The target was an organic solvent tolerance-like N-terminal domain-containing protein from Bacillota, possibly a single domain of it: MSAILAAAKAAAPVKADAVASASLVTDEASLIRAMSKDGTWIILFENDFTTDKELVLEGEFINKEKLDRKIALYTQDENKNVTGSFTLTAPKLTVKSPNTRIQNGTFKGDLYIEAPNVQLRGAKIEGNVYFLNQESQDTFNMDENSSVTGVMELKAE

The starting binder was an antibody Fv: VH: DVKLQESGGGSVKLGGSLKLSCVVSGFTFSKYMMSWVRQTPEKRLELVAVINKYGNSMYYPDNVKGRFTISRDNAENTLYLQMSSLKSEDTALYYCARWDVVTNADAYWGQGTSVTVSS VL: DIQLTQSPASLAVSLGQRATISCRASQSLYNQNKNKLHWYQHKPGQPPKLLIKYAKNLESGVPARFSGSGSGTDFTLNIHPVEEEDTATYYCQHTVDVPSTFGGGTKLEIK

In silico complex, binder last:
Amino acid sequence: MSAILAAAKAAAPVKADAVASASLVTDEASLIRAMSKDGTWIILFENDFTTDKELVLEGEFINKEKLDRKIALYTQDENKNVTGSFTLTAPKLTVKSPNTRIQNGTFKGDLYIEAPNVQLRGAKIEGNVYFLNQESQDTFNMDENSSVTGVMELKAE
Amino acid sequence: DVKLQESGGGSVKLGGSLKLSCVVSGFTFSKYMMSWVRQTPEKRLELVAVINKYGNSMYYPDNVKGRFTISRDNAENTLYLQMSSLKSEDTALYYCARWDVVTNADAYWGQGTSVTVSS
Amino acid sequence: DIQLTQSPASLAVSLGQRATISCRASQSLYNQNKNKLHWYQHKPGQPPKLLIKYAKNLESGVPARFSGSGSGTDFTLNIHPVEEEDTATYYCQHTVDVPSTFGGGTKLEIK
């Protein structure tokens, strides 16, 4: 309930519902399904999670009138105070969904960005960030509270 | 060259139905989000519907929600707008357009097809 | 809903002179470090065409005589020098919030 409302960033409706439950990562199968074309616009964590699988974030979901995708590595209360911050660990995450936000928490591994307009919002990448094309590099942004410990470079051209 | 060609417009009675089509060429249709935008007789432009590249996620403004359905056939390079329960305020020139997922603006538009709703 | 008010509703400008078109928003369009305002040109007998994104950034193939300026709530499209082919209606659009909306348009004629 609280994590889903927190992750939506909106002034808050409401209790957890069926969409919220389908968005929550509870095991490897739910993580992979949430990151697939069969997921939803938002992926919710309530705990640290570690996998040895290479992850692919794909799917293109219209939230309101815009294409949207969010990995929410945090929980918050009904007053929008962050109550937990989590680490997702994987060898590699490839982002194929445009407009993806990785918000709060930490991704530990290498991030490969194929899609345009990927954003870090208060998020730490413990690893490298590789851009797979010029457009993904040109449109990437991160806020002042985000960081990357490794390199950030264009890898394929 | 990017080309978008709308068709299916015409005159229809209040409460009636009409299906618009837009055939595209000059780009890989299945890679792009698409929209319908209309121009009213007062020359105002209004977003009508948006659809993702797969055809399984859509958005409608409140004034058409429940009455209009956007769909696409990627094998036929065709975008559709099914309109029902038509009202006089639906009279407009209807454009299909290719959506830019970064800017959320419409980069390429067709010539439009005219819809007139009369009593 | 965010309202966009364009002015003037129409103007006539002599060949070679400057046309200035205003778009004013009912609330700020500055969001995520960008002014999410875009300009379109709709020439008679042609499809509408995106000219400028993010208030200032010209689309590929748009002549340098077009320029955009402004921030927050007040935005301007300038055309200098005006050429005969610039006869069109110009629209601003915001994409900061839902629904995205267009201004009422400004008709430009070359006299």
């Amino acid at each position: 309930m609280s994590a889903i409302l927190a992750a939506a960033k909106a002034a808050a409706p409401v209790k957890a519902d069926a969409v919220a439950s389908a968005s929550l990562v509870t095991d490897e199968a739910s993580l992979i399904r949430a990151m697939s074309k069969d997921g939803t616009w938002i992926i919710l964590f309530e705990n640290d999670f570690t996998t040895d699988k290479e992850l692919v974030l794909e799917g293109e979901f219209i939230n309101k009138e815009k294409l949207d995708r969010k990995i929410a590595l945090y929980t918050q209360d009904e007053n929008k105070n962050v109550t937990g911050s989590f680490t997702l660990t994987a060898p590699k995450l490839t982002v194929k969904s445009p407009n993806t936000r990785i918000q709060n928490g930490t991704f530990k591994g290498d991030l490969y960005i194929e899609a345009p307009n990927v954003q870090l919002r208060g998020a730490k990448i413990e690893g490298n960030v590789y851009f797979l094309n010029q457009e993904s590099q040109d449109t990437f942004n991160m806020d002042e509270n985000s960081s990357v410990t490794g390199v950030m470079e264009l890898k394929a051209e | 060259d990017v080309k978008l060609q709308e068709s299916g417009g015409g005159s229809v009675k209040l409460g009636g139905s009409l299906k618009l089509s837009c055939v595209v060429s000059g780009f890989t249709f299945s890679k792009y989000m698409m929209s319908w935008v209309r121009q009213t007789p007062e020359k105002r432009l209004e977003l009508v519907a948006v659809i993702n590249k797969y055809g399984n996620s859509m958005y409608y403004p409140d004034n058409v929600k429940g009455r209009f359905t956007i769909s696409r056939d990627n094998a036929e390079n065709t975008l559709y707008l099914q309109m029902s329960s038509l009202k006089s305020e639906d009279t407009a020139l209807y454009y299909c357009a290719r959506w830019d997922v970064v800017t959320n603006a419409d980069a390429y538009w067709g010539q439009g097809t005219s819809v007139t709703v009369s009593s | 809903d965010i309202q966009l008010t364009q002015s003037p509703a129409s103007l006539a400008v002599s060949l070679g002179q400057r046309a200035t078109i205003s778009c004013r928003a009912s609330q700020s369009l500055y969001n995520q470090n960008k002014n999410k305002l875009h300009w379109y040109q709709h020439k008679p007998g042609q499809p509408p065409k995106l000219l400028i994104k993010y208030a200032k950034n010209l689309e590929s193939g748009v002549p340098a005589r077009f320029s955009g300026s402004g921030s927050g709530t007040d935005f301007t499209l300038n055309i200098h020098p005006v050429e005969e082919e610039d006869t069109a209606t110009y629209y601003c659009q915001h994409t900061v919030d839902v629904p995205s909306t267009f201004g009422g348009g400004t008709k430009l004629e070359i006299k």

The site centred on a target loop running from Glu60 to Leu67, in which hydrophobic Ile62 and Leu67 lay among charged Glu60, Lys64, Glu65 and Lys66. Lys37, Pro98, Asn99, Pro116 and Asn117 contributed from other loops. Residues are numbered sequentially along each chain, not by an antibody convention. All structures and binding effects were computed rather than measured. Each trial was compared with the parent sequence, the best design up to that point.

The first trial made heavy-chain Ile51Tyr in CDR-H2, where isoleucine only grazed target Ile62. The variant ranked far worse and could not be placed reliably on the target. With so little direct contact at stake, the likely cause was that the bulky ring disturbed the loop's own packing.

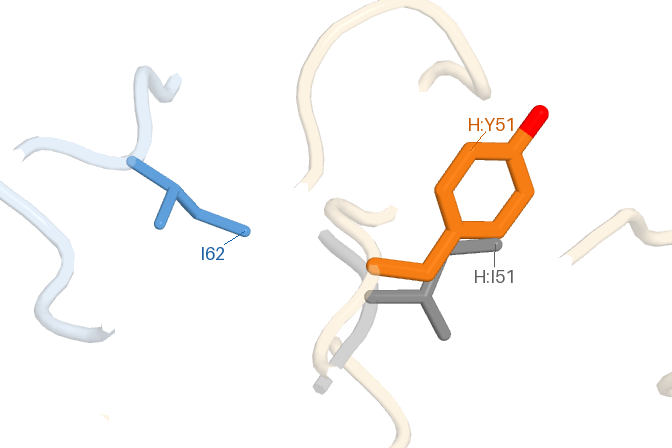
Heavy-chain Ile51Tyr near target Ile62, with the old side chain gray, the new one orange and target residues blue. Here and below, any dashes link polar atoms that lie close in one sampled model; only those that persist from model to model count as bonds in the text.

Heavy-chain Tyr54His was combined with light-chain Val98Met. The tyrosine lay against target Lys37 and Glu60, and the CDR-L3 valine against Lys64 and Glu65. The pair gave a large predicted loss, with no dependable binding geometry. Either the smaller ring or the longer methionine could have been responsible.

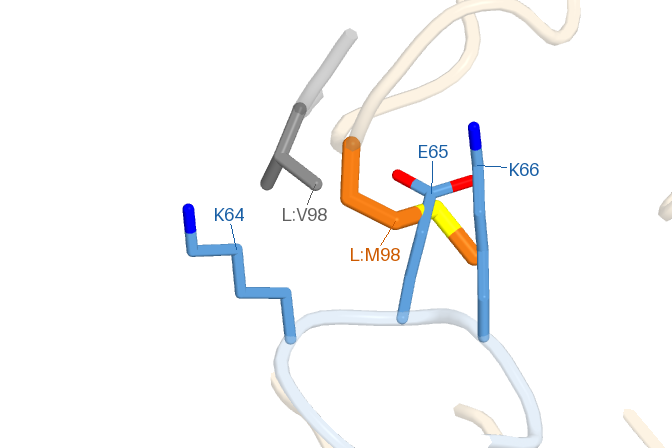
Light-chain Val98Met, superimposed on the parent's pose, beside target Lys64, Glu65 and Lys66.

Heavy-chain Trp99Arg replaced a CDR-H3 tryptophan that scarcely reached target Glu65. This substitution was expected to enhance affinity and entered the parent sequence. Arginine formed a salt bridge with Glu65, suggesting that the carboxylate was better served by a positive partner than by an aromatic neighbour.

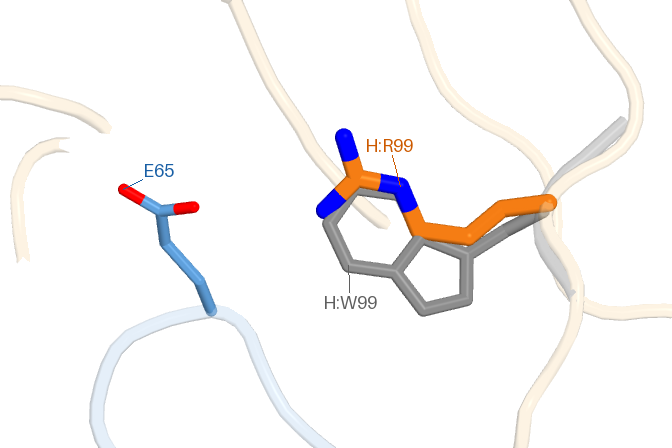
Heavy-chain Trp99Arg beside target Glu65.

Heavy-chain Ser57Thr added a methyl group to a CDR-H2 serine that touched target Ile62 and hydrogen-bonded to its backbone. The design ranked far lower, and its placement became uncertain. Although the hydroxyl was retained, a branched side chain may not have fitted so near the target's main chain.

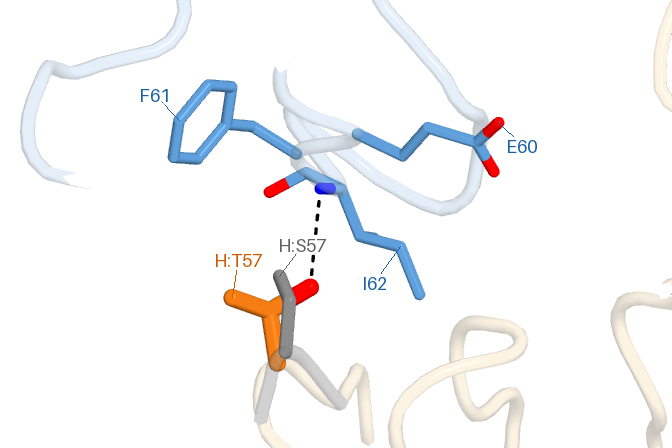
Heavy-chain Ser57Thr beside target Glu60, Phe61 and Ile62.

Heavy-chain Arg99Tyr exchanged the salt-bridge partner of target Glu65 for a neutral ring. It came out behind in the prediction. Tyrosine hydrogen-bonded to the Glu65 backbone, but this apparently did not replace the charge pairing. Arginine had thus outranked both aromatic residues.

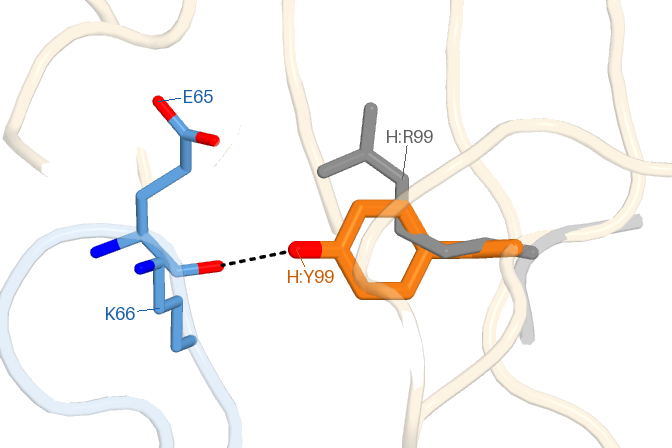
Heavy-chain Arg99Tyr beside target Glu65 and Lys66.

The next trial joined heavy-chain Tyr54Pro to light-chain Val96Ala. In this parent the tyrosine covered target Lys37, Gly59 and Glu60, while the valine brushed Lys66. A large predicted loss followed. Neither new residue kept a consistent contact, and the salt bridge from heavy-chain Arg99 to Glu65 disappeared. Proline may have both uncovered the patch and distorted CDR-H2, although alanine's share was unknown.

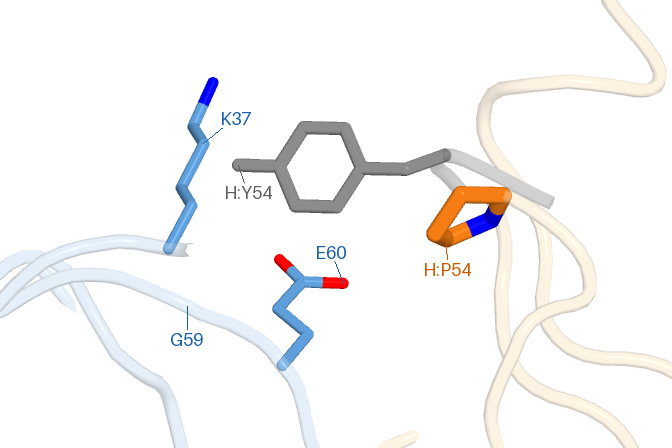
Heavy-chain Tyr54Pro beside target Lys37, Gly59 and Glu60.

Heavy-chain Tyr54Trp/Asp106Leu changed the same tyrosine along with a CDR-H3 aspartate that had no persistent target contact. The variant ranked higher, and both substitutions were carried forward. Tryptophan covered the same patch, while leucine stayed clear of the target. Heavy-chain Arg99 gained a hydrogen bond to the Glu65 backbone and light-chain Gln32 one to target Gln119, whereas light-chain Val98 lost touch with Glu65. The broader ring may have helped, or removing the aspartate may have repositioned CDR-H3; the trial could not separate these effects.

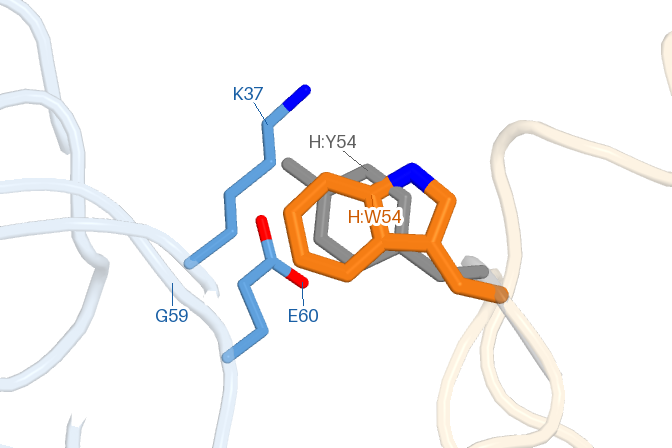
Heavy-chain Tyr54Trp beside target Lys37, Gly59 and Glu60.

Light-chain Val98Ser altered a valine that now rested only on target Lys64. The result was a predicted gain, and this design became the parent sequence. Serine retained the Lys64 contact, and heavy-chain Arg99 settled against Glu65. A small polar residue plausibly suited these charged surroundings better than a hydrophobic one.

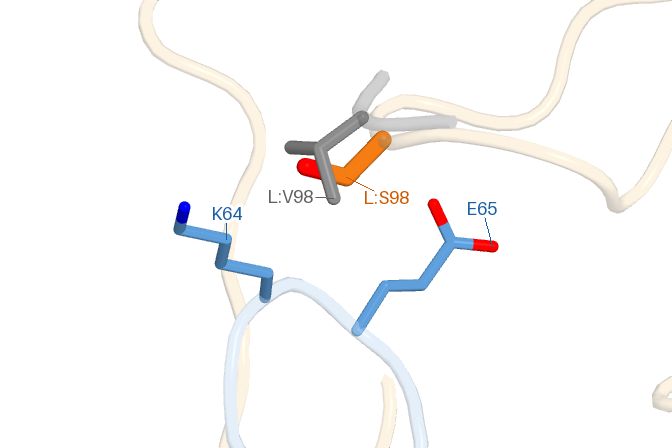
Light-chain Val98Ser beside target Lys64 and Glu65.

Heavy-chain Val50Thr/Val102Pro changed a CDR-H2 valine lying against target Ile62 and a CDR-H3 valine against Pro116 and Asn117. The combination ranked far worse and yielded no trustworthy complex. Threonine might have brought an unwelcome hydroxyl to a hydrophobic contact, or proline might have reshaped CDR-H3.

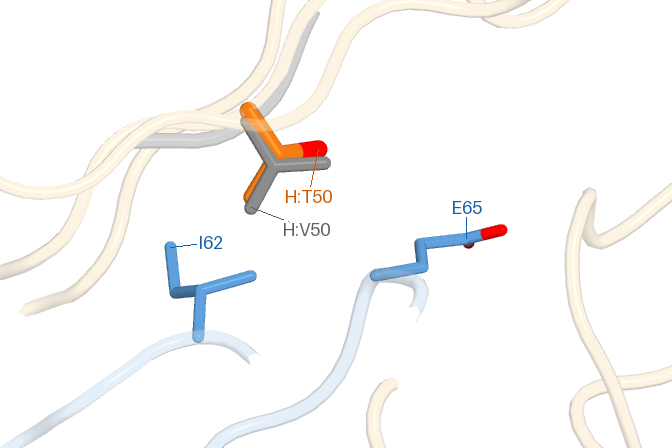
Heavy-chain Val50Thr, superimposed on the parent's pose, beside target Ile62 and Glu65.

Heavy-chain Asn104Ile replaced a CDR-H3 asparagine in contact with target Lys66. It was expected to reduce affinity. Isoleucine touched Glu65 as well as Lys66, but a hydrocarbon side chain probably suited these charged residues less well than the amide had.

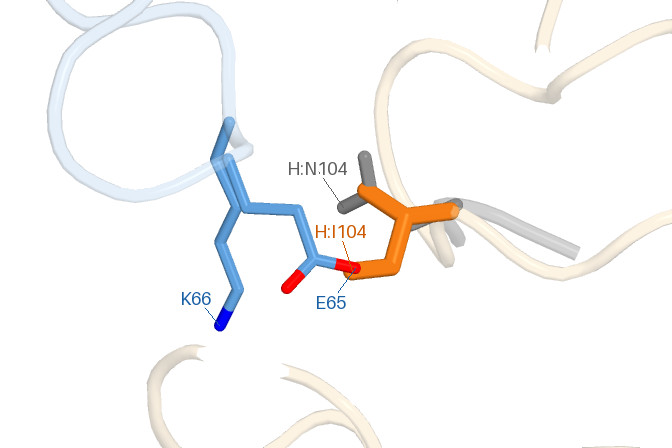
Heavy-chain Asn104Ile beside target Glu65 and Lys66.

Light-chain Ser100His enlarged a CDR-L3 residue that hydrogen-bonded to target Glu65 through both backbone and side chain. The variant ranked lower. Histidine preserved those bonds and pressed against Glu65 and Lys66, and light-chain Ser98 gained a hydrogen bond to Glu65. However, heavy-chain Asn52, Arg99 and Asn104 lost their packing against Ile62, Glu65 and Lys66, respectively. The ring seemed to make its contacts at its neighbours' expense.

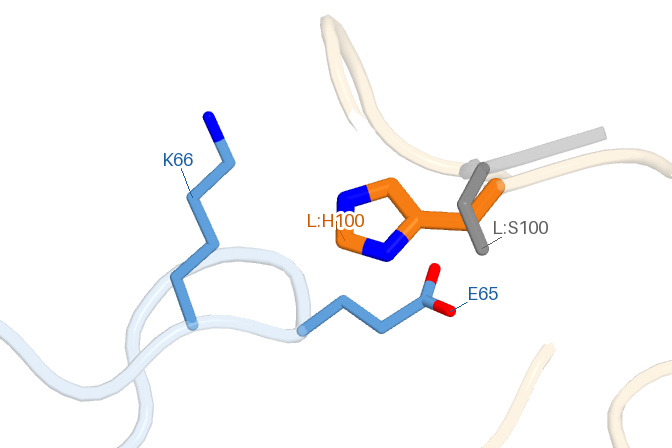
Light-chain Ser100His beside target Glu65 and Lys66.

Heavy-chain Trp54Asn/Ser57Tyr changed both the ring over target Lys37, Gly59 and Glu60 and the serine bonded to the Ile62 backbone. The design fell far behind in the prediction, with its binding mode unresolved. Crowding at position 57 would agree with the threonine result, but losing the ring at position 54 could also have contributed.

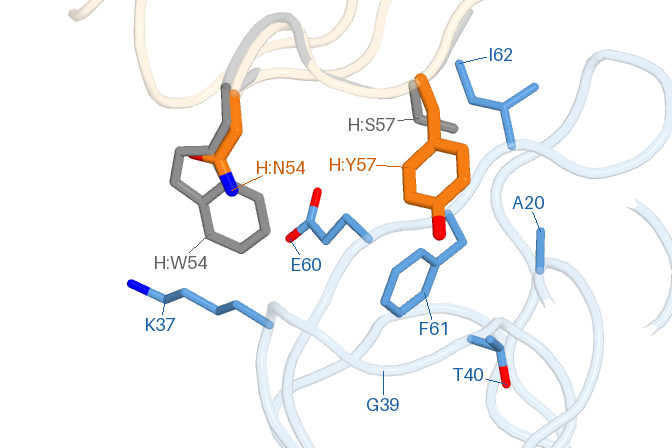
Heavy-chain Trp54Asn/Ser57Tyr, superimposed on the parent's pose, near target Lys37, Glu60, Phe61 and Ile62.

Light-chain Gln32Leu altered a CDR-L1 glutamine that, in this parent, only skimmed target Gln119 and Arg121. The ranking was essentially unchanged, and glutamine was kept. Leucine made only marginal contact with Arg121, consistent with a peripheral position.

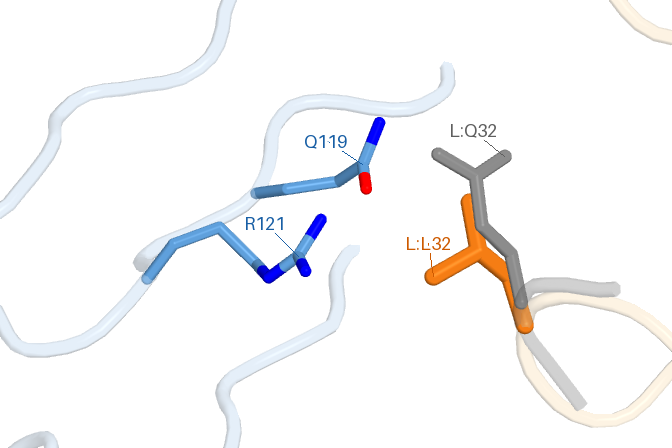
Light-chain Gln32Leu near target Gln119 and Arg121.

Heavy-chain Tyr59Phe removed the hydroxyl from a CDR-H2 ring lying along target Lys64 and Glu65. It ranked about level with the parent sequence and was not adopted. Phenylalanine made the same contacts, suggesting that the hydroxyl contributed little.

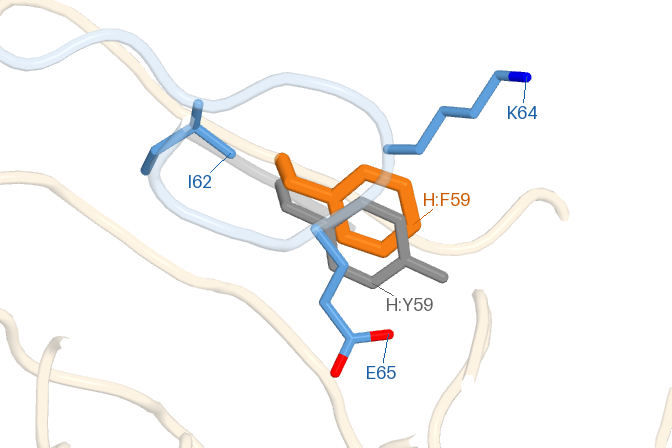
Heavy-chain Tyr59Phe beside target Ile62, Lys64 and Glu65.

Heavy-chain Tyr59Leu/Val101Ile changed that tyrosine together with a CDR-H3 valine that nestled against target Leu67 and Pro98 and hydrogen-bonded through its backbone to Asn99. The predicted loss was large, and no reliable arrangement emerged. Leucine may have been a poor substitute for a flat ring, or isoleucine may have overfilled the valine's space.

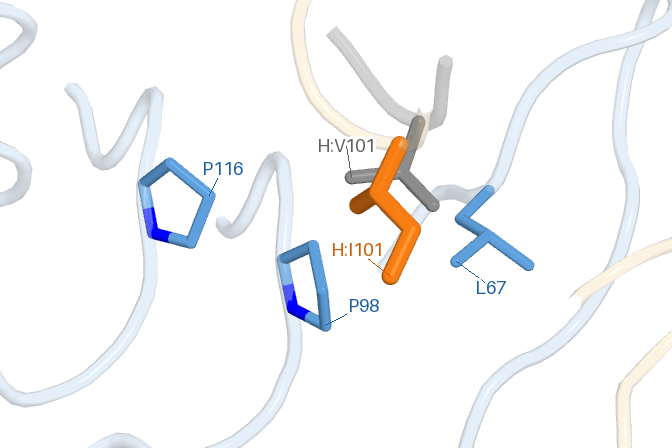
Heavy-chain Val101Ile beside target Leu67, Pro98 and Pro116.

Light-chain Lys36Leu removed a CDR-L1 positive charge close to target Lys66. Predicted affinity hardly changed, so the lysine remained. Leucine made only glancing contact with Lys66. Any repulsion between the flexible lysines may have been too weak for its removal to matter.

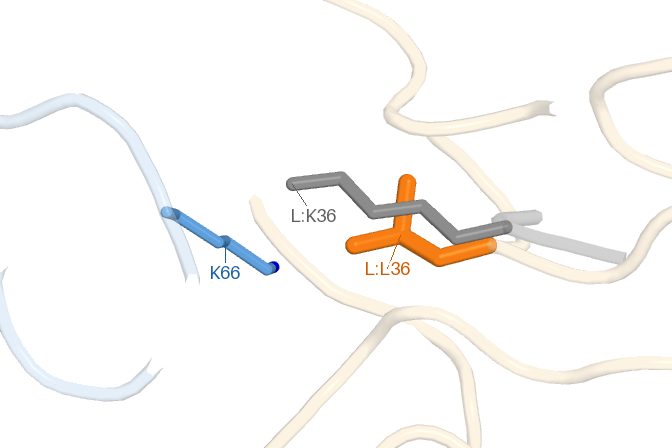
Light-chain Lys36Leu near target Lys66.

The best design carried heavy-chain Tyr54Trp/Trp99Arg/Asp106Leu and light-chain Val98Ser. It ranked far better than the start, with a confidently predicted interface, and its sequence was: VH: DVKLQESGGGSVKLGGSLKLSCVVSGFTFSKYMMSWVRQTPEKRLELVAVINKWGNSMYYPDNVKGRFTISRDNAENTLYLQMSSLKSEDTALYYCARRDVVTNALAYWGQGTSVTVSS VL: DIQLTQSPASLAVSLGQRATISCRASQSLYNQNKNKLHWYQHKPGQPPKLLIKYAKNLESGVPARFSGSGSGTDFTLNIHPVEEEDTATYYCQHTVDSPSTFGGGTKLEIK

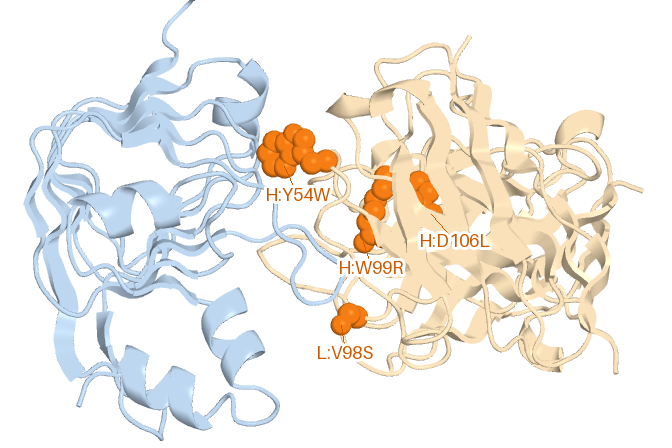
The whole final complex, with the target pale blue, the binder pale orange and side chains differing from the start as orange spheres.

The predictions favored a binder that met target Glu65 with a positive charge, supplied by heavy-chain Arg99, and surrounded the Lys64 to Lys66 segment with compact polar residues: heavy-chain Asn104 and light-chain Ser98 and Ser100. Aromatic rings were retained at heavy-chain position 59, where tyrosine and phenylalanine served about equally, and at position 54, over target Lys37, Gly59 and Glu60, although position 54 was never varied alone. Heavy-chain Lys53 paired with Glu60, Asn52 and Ser57 bonded to the target backbone, and Met33, Val50 and Val101 provided hydrophobic contact with Ile62 or Leu67.

The predictions disfavored added bulk at heavy-chain positions 51 and 57 and light-chain position 100, a hydrophobic replacement for heavy-chain Asn104, and loss of the charge at heavy-chain position 99. Both variants that introduced proline ranked far lower, though each carried another substitution. Leucine at light-chain position 32 or 36 made little difference. At this charged site, suitable size and polarity appeared to matter more than additional contact.